Engineer: The target is a sensor of an ECF-type sigma factor from an unclassified Flavobacterium.

Target sequence: MKQMLTFCILYFCTQIAFAQERGNHDQIHALKITHLSSELNLTAKEAEKFWPLYTTYSEKMHALRNNPTARYIKNTDMETIEKLQEKEASEALRKLINYETEYFSLRTNFLEDVQKVLSAKKIIQLKKAEDDFNRKLLKQYRDKK

Starting minibinder: MSARELFEKFKEKAPKLNYEEKIKVAIYIIYMADDPEDLSDELLDELYRFVDAFDLIEIIFGNSEDELEEMREEAERLLQ

In silico complex, binder last:
């Protein structure tokens, strides 16, 4: 009976943590959509085609950036790398190449699709607005103190 | 101490910090900026060379204020 209750608590806590992470991503995404909408001045026709493309791209990119390979590469220091056997290093390199290839493909496919919908000027404005959004969020954190 | 001054100390310490520690120090620098102009776009771009903006945003907006305060206290010690 105590073991069953322990399993239920662990399972429930795990589901809460997973839901919390997904909720924060959705909140940040909604804030980004609002910011981009204010900056780009899309027509109704542009918005109808653009937002599904952008949302799909954003979700895939978020998943890729949170991939275990990406986290491993960021967190592995030079000392640890020097201790790798060549077979281990070869496997890590294969994973890195696969990650970089997917990153490039996601970005280029998005740019190809969005060029059918938006002018080049608005696409460059999108890049700038994304950078500005990140800075705005970090400055809002400072302002809350 | 200004965000620029804290960032210069961070650069000095950075070779001895792991990525998680660098994130905490970046959060601390952003929080401790004296006023909005102290946290310039240029300073943020320099910070981004050490830590990913995506990671900063996920951690700042994915943790409680109590958790962020603990991170800032650790970062302050790391810069001593």
């Amino acid at each position: 009976m105590k073991q069953m209750l322990t399993f239920c608590i662990l399972y429930f806590c795990t589901q809460i943590a997973f839901a919390q992470e997904r909720g924060n991503h959705d909140q940040i995404h909604a804030l980004k959509i609002t910011h981009l909408s204010s900056e780009l001045n899309l027509t109704a026709k542009e918005a109808e085609k653009f937002w599904p493309l952008y949302t799909t791209y954003s979700e895939k990119m978020h998943a890729l950036r949170n991939n275990p390979t990406a986290r491993y590469i960021k967190n592995t220091d030079m000392e640890t790398i020097e201790k790798l056997q060549e077979k281990e290093a070869s496997e890590a390199l294969r994973k890195l190449i696969n990650y970089e290839t997917e990153y490039f493909s996601l970005r280029t496919n998005f740019l190809e699709d969005v060029q059918k919908v938006l002018s080049a000027k608005k696409i460059i404005q999108l890049k700038k607005a994304e950078d500005d959004f990140n800075r705005k969020l970090l400055k809002q954190y400072r302002d809350k103190k | 101490m200004s965000a620029r001054e804290l960032f210069e100390k961070f650069k000095e310490k950075a070779p001895k910090l792991n990525y998680e520690e660098k994130i905490k120090v970046a959060i601390y620098i952003i929080y401790m900026a004296d006023d909005p102009e102290d946290l310039s776009d240029e300073l943020l771009d320099e910070l981004y060379r050490f830590v990913d903006a995506f990671d900063l945003i996920e951690i700042i907006f994915g943790n409680s204020e109590d958790e962020l305060e603990e991170m800032r206290e650790e970062a302050e010690r790391l810069l001593q």

Analyst: All structures and binding effects here are computed, not measured.

Engineer: The first trial changes the binder's Met32 to Gln and Phe61 to Tyr. Met32 grazes target Lys145, and Phe61 rests on target Leu137. How does binding shift?

Analyst: Upward, in the prediction, so both carry forward. Gln32 makes a backbone hydrogen bond with Lys145. Tyr61 packs against target Ile28 and Leu137 and hydrogen-bonds with Asn24 and Leu137. Either replacement could be responsible.

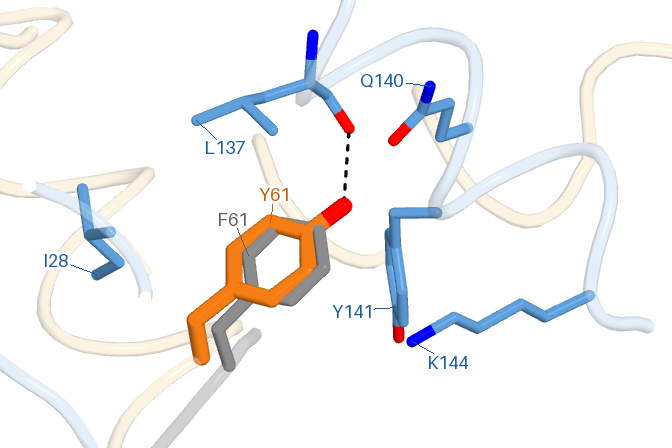
Phe61 to Tyr near target Ile28 and Leu137, with the old side chain gray, the new orange and target residues blue. Only one of the repeated predictions is pictured each time, with dashes for its possible hydrogen bonds; some don't hold up in repeat predictions, and the text doesn't count them.

Engineer: Are Asp41 to Ala, Phe54 to Met and Leu68 to Phe harmful or helpful? Asp41 salt-bridges target Arg135 and Lys139, Phe54 contacts Arg65, and Leu68 contacts Tyr141.

Analyst: Predicted to be very harmful. Met54 and Phe68 keep those partners, but Ala41 forms neither salt bridge, and binder Asp45 loses its own to Arg135. Removing an acid from this basic patch is a plausible cause.

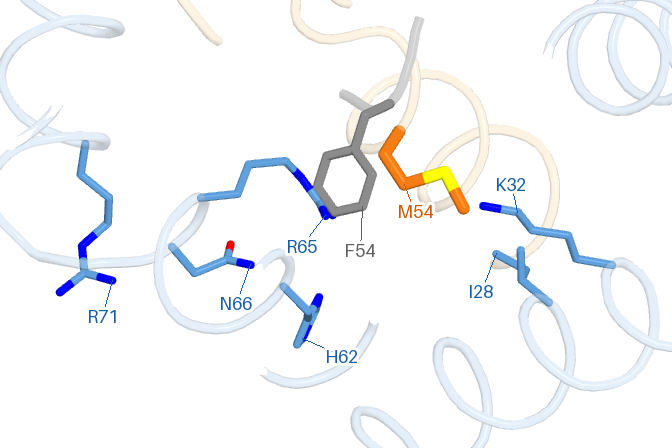
Phe54 to Met near target His62 and Arg65.

Engineer: Can Glu20 to Leu, Pro36 to Lys and Leu68 to Lys out-bind the running best? The originals brush target Asn75, brush Arg142 and pack against Tyr141, respectively.

Analyst: No, the variant is predicted to fall short. Leu20 finds no stable partner, and both lysines make only glancing contact. Added positive charge may suit this basic surface poorly.

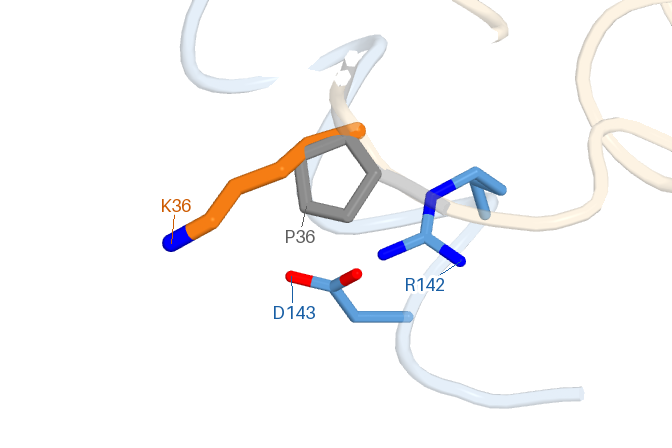
Pro36 to Lys near target Arg142 and Asp143.

Engineer: Would you keep or drop Pro36 to Asp alone, where the loop proline skims target Arg142?

Analyst: Keep it; predicted binding improves. Asp36 salt-bridges Arg142 and lies against target Lys139, while binder Asp35 gains a backbone hydrogen bond with Arg142. Charge complementarity probably explains the gain.

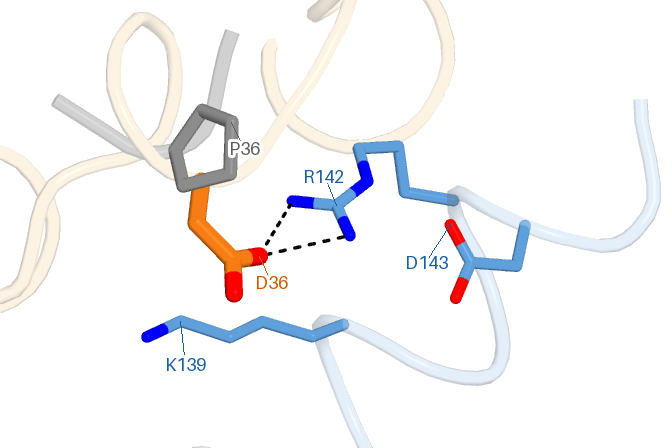
Pro36 to Asp near target Lys139 and Arg142.

Engineer: Does Glu65 to Asp lose or gain affinity? The binder's Glu65 has no lasting target contact.

Analyst: Neither, as modelled, so Glu65 stays. Asp65 salt-bridges target Lys144, but an exposed ion pair may barely repay the cost of shedding water.

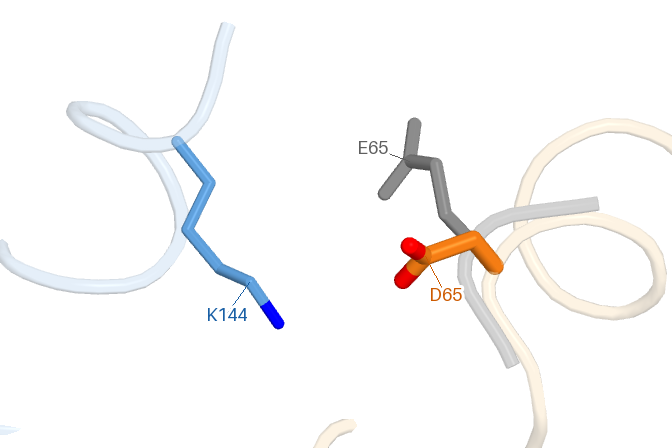
Glu65 to Asp near target Lys144.

Engineer: How does binding shift with Leu44 to Asn? This helix 3 leucine leans on target Arg135.

Analyst: Sharply downward, in the prediction. Asn44 only grazes Arg135 and Leu138, and binder residues 32, 33 and 36 also lose contacts. Leucine's nonpolar bulk probably supports the arginine and steadies the surrounding interface.

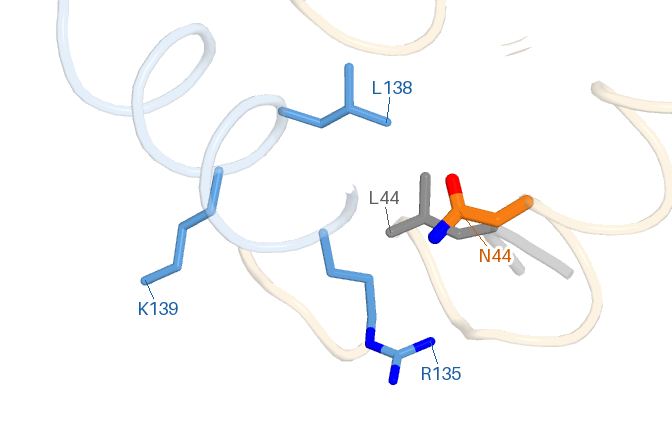
Leu44 to Asn near target Arg135 and Leu138.

Engineer: Do Glu20 to Asp, Phe54 to Glu and Glu58 to Asp harm or help? Glu20 has no steady partner, Phe54 covers target His62, Arg65 and Asn66, and Glu58 hydrogen-bonds His62.

Analyst: They are predicted to help, and all join the running best. Asp20 hydrogen-bonds target Asn75, which binder Asn18 and Tyr19 now reach too. Glu54 rests on Arg65, while Asp58 salt-bridges it and hydrogen-bonds His62 and Asn66. Short acids seem to fit these polar patches, though the credit cannot be divided.

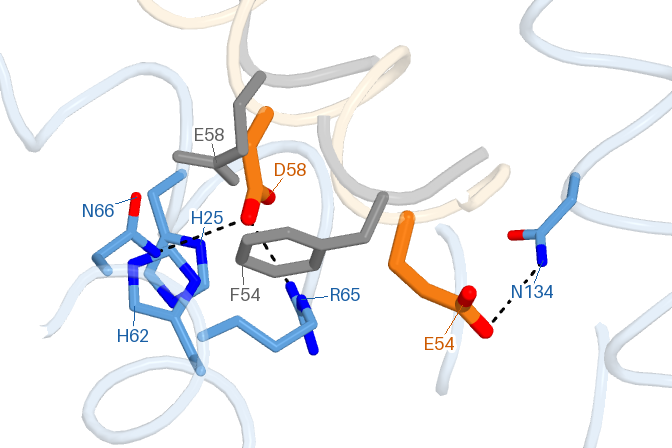
Phe54 to Glu and Glu58 to Asp near target His62, Arg65 and Asn66.

Engineer: Can Ile30 to Tyr, Leu39 to Tyr and Leu44 to Met beat the running best? Ile30 touches target Leu138, Leu39 touches Lys139 and Arg142, and Leu44 touches Arg135.

Analyst: No, predicted binding falls far short. Tyr30 and Met44 still pack, but Tyr39 loses both partners and binder Asp36 loses its salt bridge. Larger side chains may displace that loop.

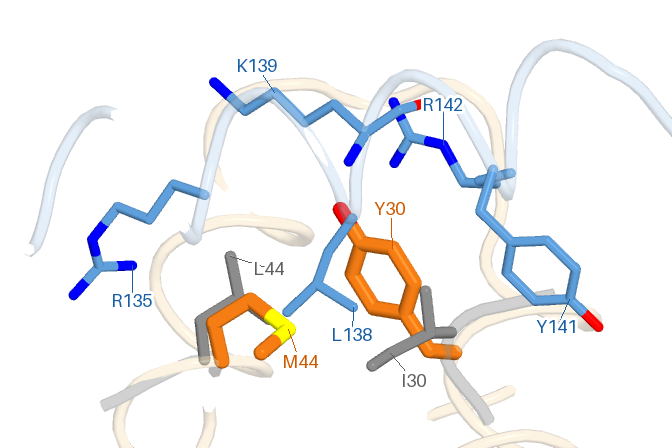
Ile30 to Tyr and Leu44 to Met near target Arg135 and Leu138.

Engineer: Keep or drop Asp45 to Asn, Ile60 to Phe and Tyr61 to Val? Asp45 salt-bridges target Arg135, Ile60 meets Tyr141, and Tyr61 engages Asn24, Ile28 and Leu137.

Analyst: Drop them; predicted binding suffers badly. Phe60 still meets Tyr141, but Asn45 offers Arg135 only a hydrogen bond, and Val61 retains only Ile28. Both the missing charge and the missing ring could matter.

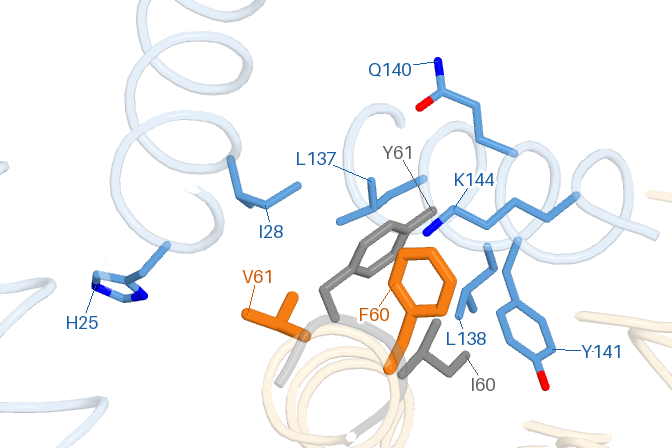
Tyr61 to Val and Ile60 to Phe near target Ile28, Leu137 and Tyr141.

Engineer: Do Asp35 to Glu and Tyr61 to Leu lose or gain affinity? Asp35 has its backbone hydrogen bond with target Arg142, and Tyr61 spans Asn24, Ile28 and Leu137.

Analyst: They lose much predicted affinity. Glu35 preserves that bond, whereas Leu61, like valine, touches only Ile28. That makes position 61 the likelier cause.

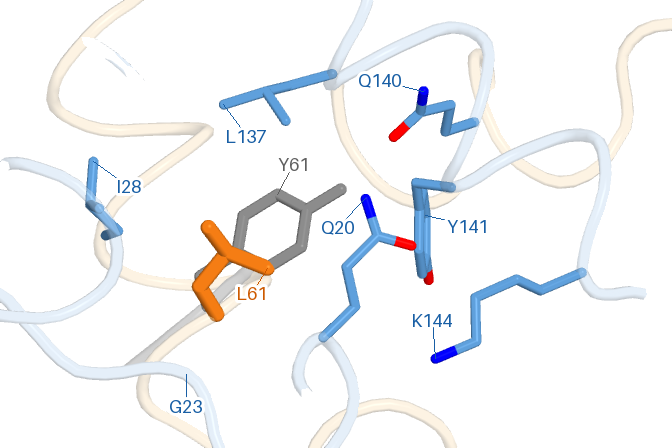
Tyr61 to Leu near target Ile28 and Leu137.

Engineer: Which way does binding move with Asp20 to Glu, Asp36 to Pro and Ile57 to Leu? Asp20 bonds to target Asn75, Asp36 engages Lys139 and Arg142, and Ile57 sits against Asn134, Leu137 and Leu138.

Analyst: The prediction moves downward. Leu57 keeps all three partners, but Glu20 loses a hydrogen bond and Pro36 cannot form the salt bridge. Undoing the earlier gain at 36 probably contributes.

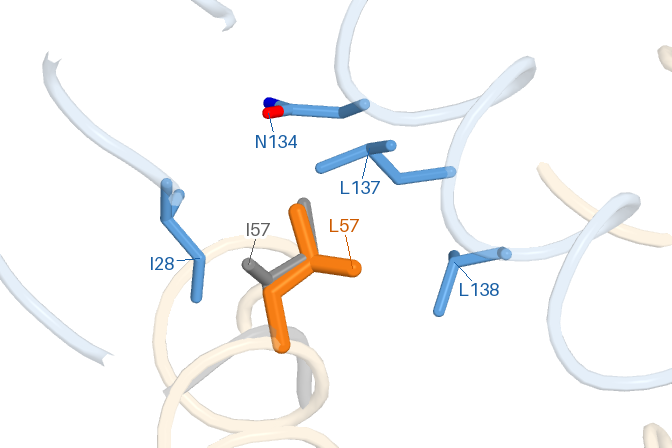
Ile57 to Leu near target Asn134, Leu137 and Leu138.

Engineer: Are Ala33 to Ser and Tyr61 to Phe harmful or helpful? Ala33 contacts target Arg142 and Lys145, and Tyr61 both packs and hydrogen-bonds around Leu137.

Analyst: Roughly neutral in the prediction, so the running best stands. Ser33 retains only the backbone bond with Lys145. Phe61 loses the hydrogen bonds yet still covers target Ile28 and Leu137, suggesting that the ring matters more than the hydroxyl.

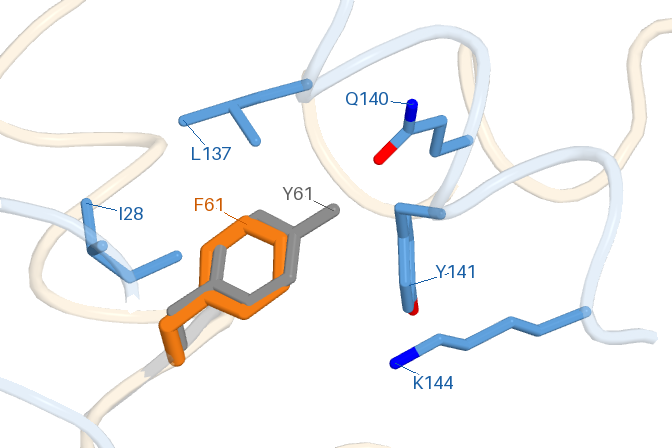
Tyr61 to Phe near target Ile28 and Leu137.

Engineer: Can Asp45 to Glu, Ala53 to Met and Ile57 to Trp out-bind the running best? Asp45 pairs with target Arg135, Ala53 touches Asn134, and Ile57 touches Asn134, Leu137 and Leu138.

Analyst: No, they are predicted to bind far more weakly. Glu45 loses Arg135 despite its charge, Met53 stays on Asn134, and Trp57 trades Asn134 for Ile28. Binder Leu56 also leaves Leu138, so crowding may compound the lost salt bridge.

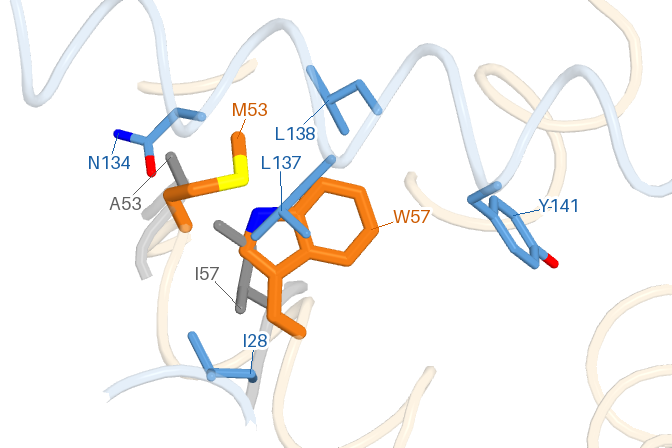
Ile57 to Trp and Ala53 to Met near target Asn134, Leu137 and Leu138.

Engineer: Would you keep Ile30 to Met, Leu39 to Gln and Leu44 to Glu? The originals pack against target Leu138, the Lys139 and Arg142 pair, and Arg135, respectively.

Analyst: Drop them; predicted binding suffers. Met30 additionally reaches target Tyr141, and Glu44 salt-bridges Arg135 and Arg142, but Gln39 disengages and binder Asp36 loses both partners. New ion pairs apparently cannot replace the loop's grip.

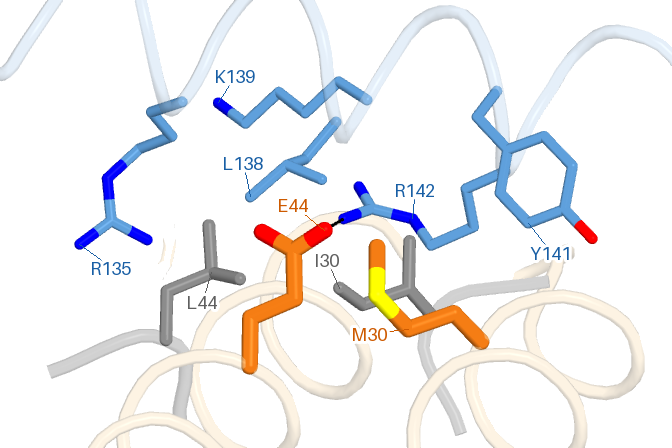
Ile30 to Met and Leu44 to Glu near target Arg135, Leu138 and Arg142.

Engineer: Do Ile30 to Val, Asp52 to Glu and Arg72 to His lose or gain affinity? Ile30 touches target Leu138, Asp52 salt-bridges Lys74, and Arg72 hydrogen-bonds Tyr141.

Analyst: Neither, as computed, so none is kept. Val30 and His72 preserve their contacts. Glu52 loses its salt bridge, perhaps cheaply because binder Asp55 also pairs with Lys74.

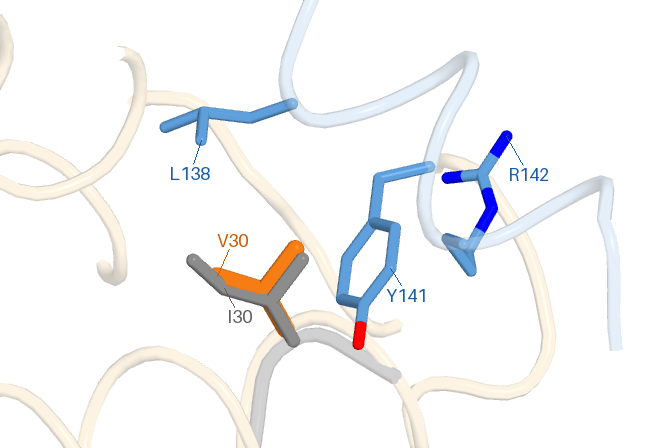
Ile30 to Val near target Leu138.

Engineer: How does binding shift with Lys13 to Ile, Asp35 to Ser and Glu65 to Asp? Only Asp35 steadily contacts the target, through its backbone bond with Arg142.

Analyst: Predicted binding barely shifts, and the running best stays. Ile13 and Asp65 find no stable partner, and Ser35 keeps the bond, which apparently needs no acidic side chain.

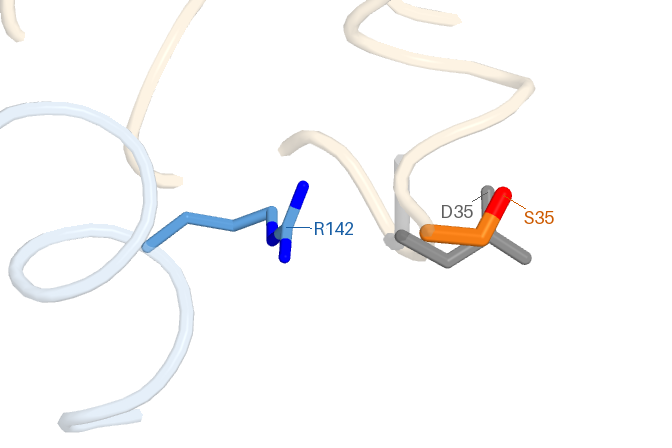
Asp35 to Ser near target Arg142.

Engineer: Which design is best overall?

Analyst: The one with Asp20, Gln32, Asp36, Glu54, Asp58 and Tyr61. It is predicted to bind far better than the start, with a confidently modelled interface.

Final sequence: MSARELFEKFKEKAPKLNYDEKIKVAIYIIYQADDDEDLSDELLDELYRFVDAEDLIDIIYGNSEDELEEMREEAERLLQ

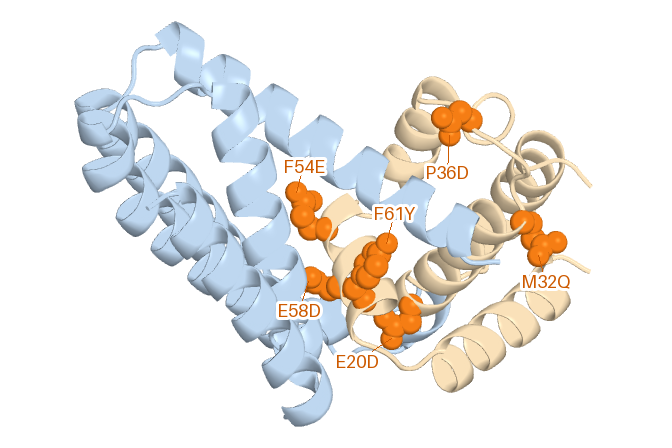
The final complex, with the target pale blue, the binder pale orange and changed side chains as orange spheres.

Engineer: What does this target want from a binder?

Analyst: The predictions favor nonpolar packing bordered by well-placed acids. Binder Ile30, Tyr48, Leu56 and Ile57 cover target Leu138, while Ile27, Tyr31 and Ile60 meet Tyr141. Binder position 61 appears to need an aromatic ring against target Ile28 and Leu137, and leucines suit 39 and 44, along the target's basic side chains.

Aspartates are favored at binder 36, 41 and 45, facing target Arg135, Lys139 and Arg142. Binder Asp20, Glu54 and Asp58 are favored as a group, against target Asn75 and the Arg65 patch.

The clearest thing to avoid is Asn at binder 44. Evidence from combined replacements also argues against neutralizing 41 or 45, lengthening 45, placing lysines at 36 and 68, removing the ring at 61, or adding bulk at 30, 39 and 57. An extra salt bridge does not by itself ensure better predicted binding.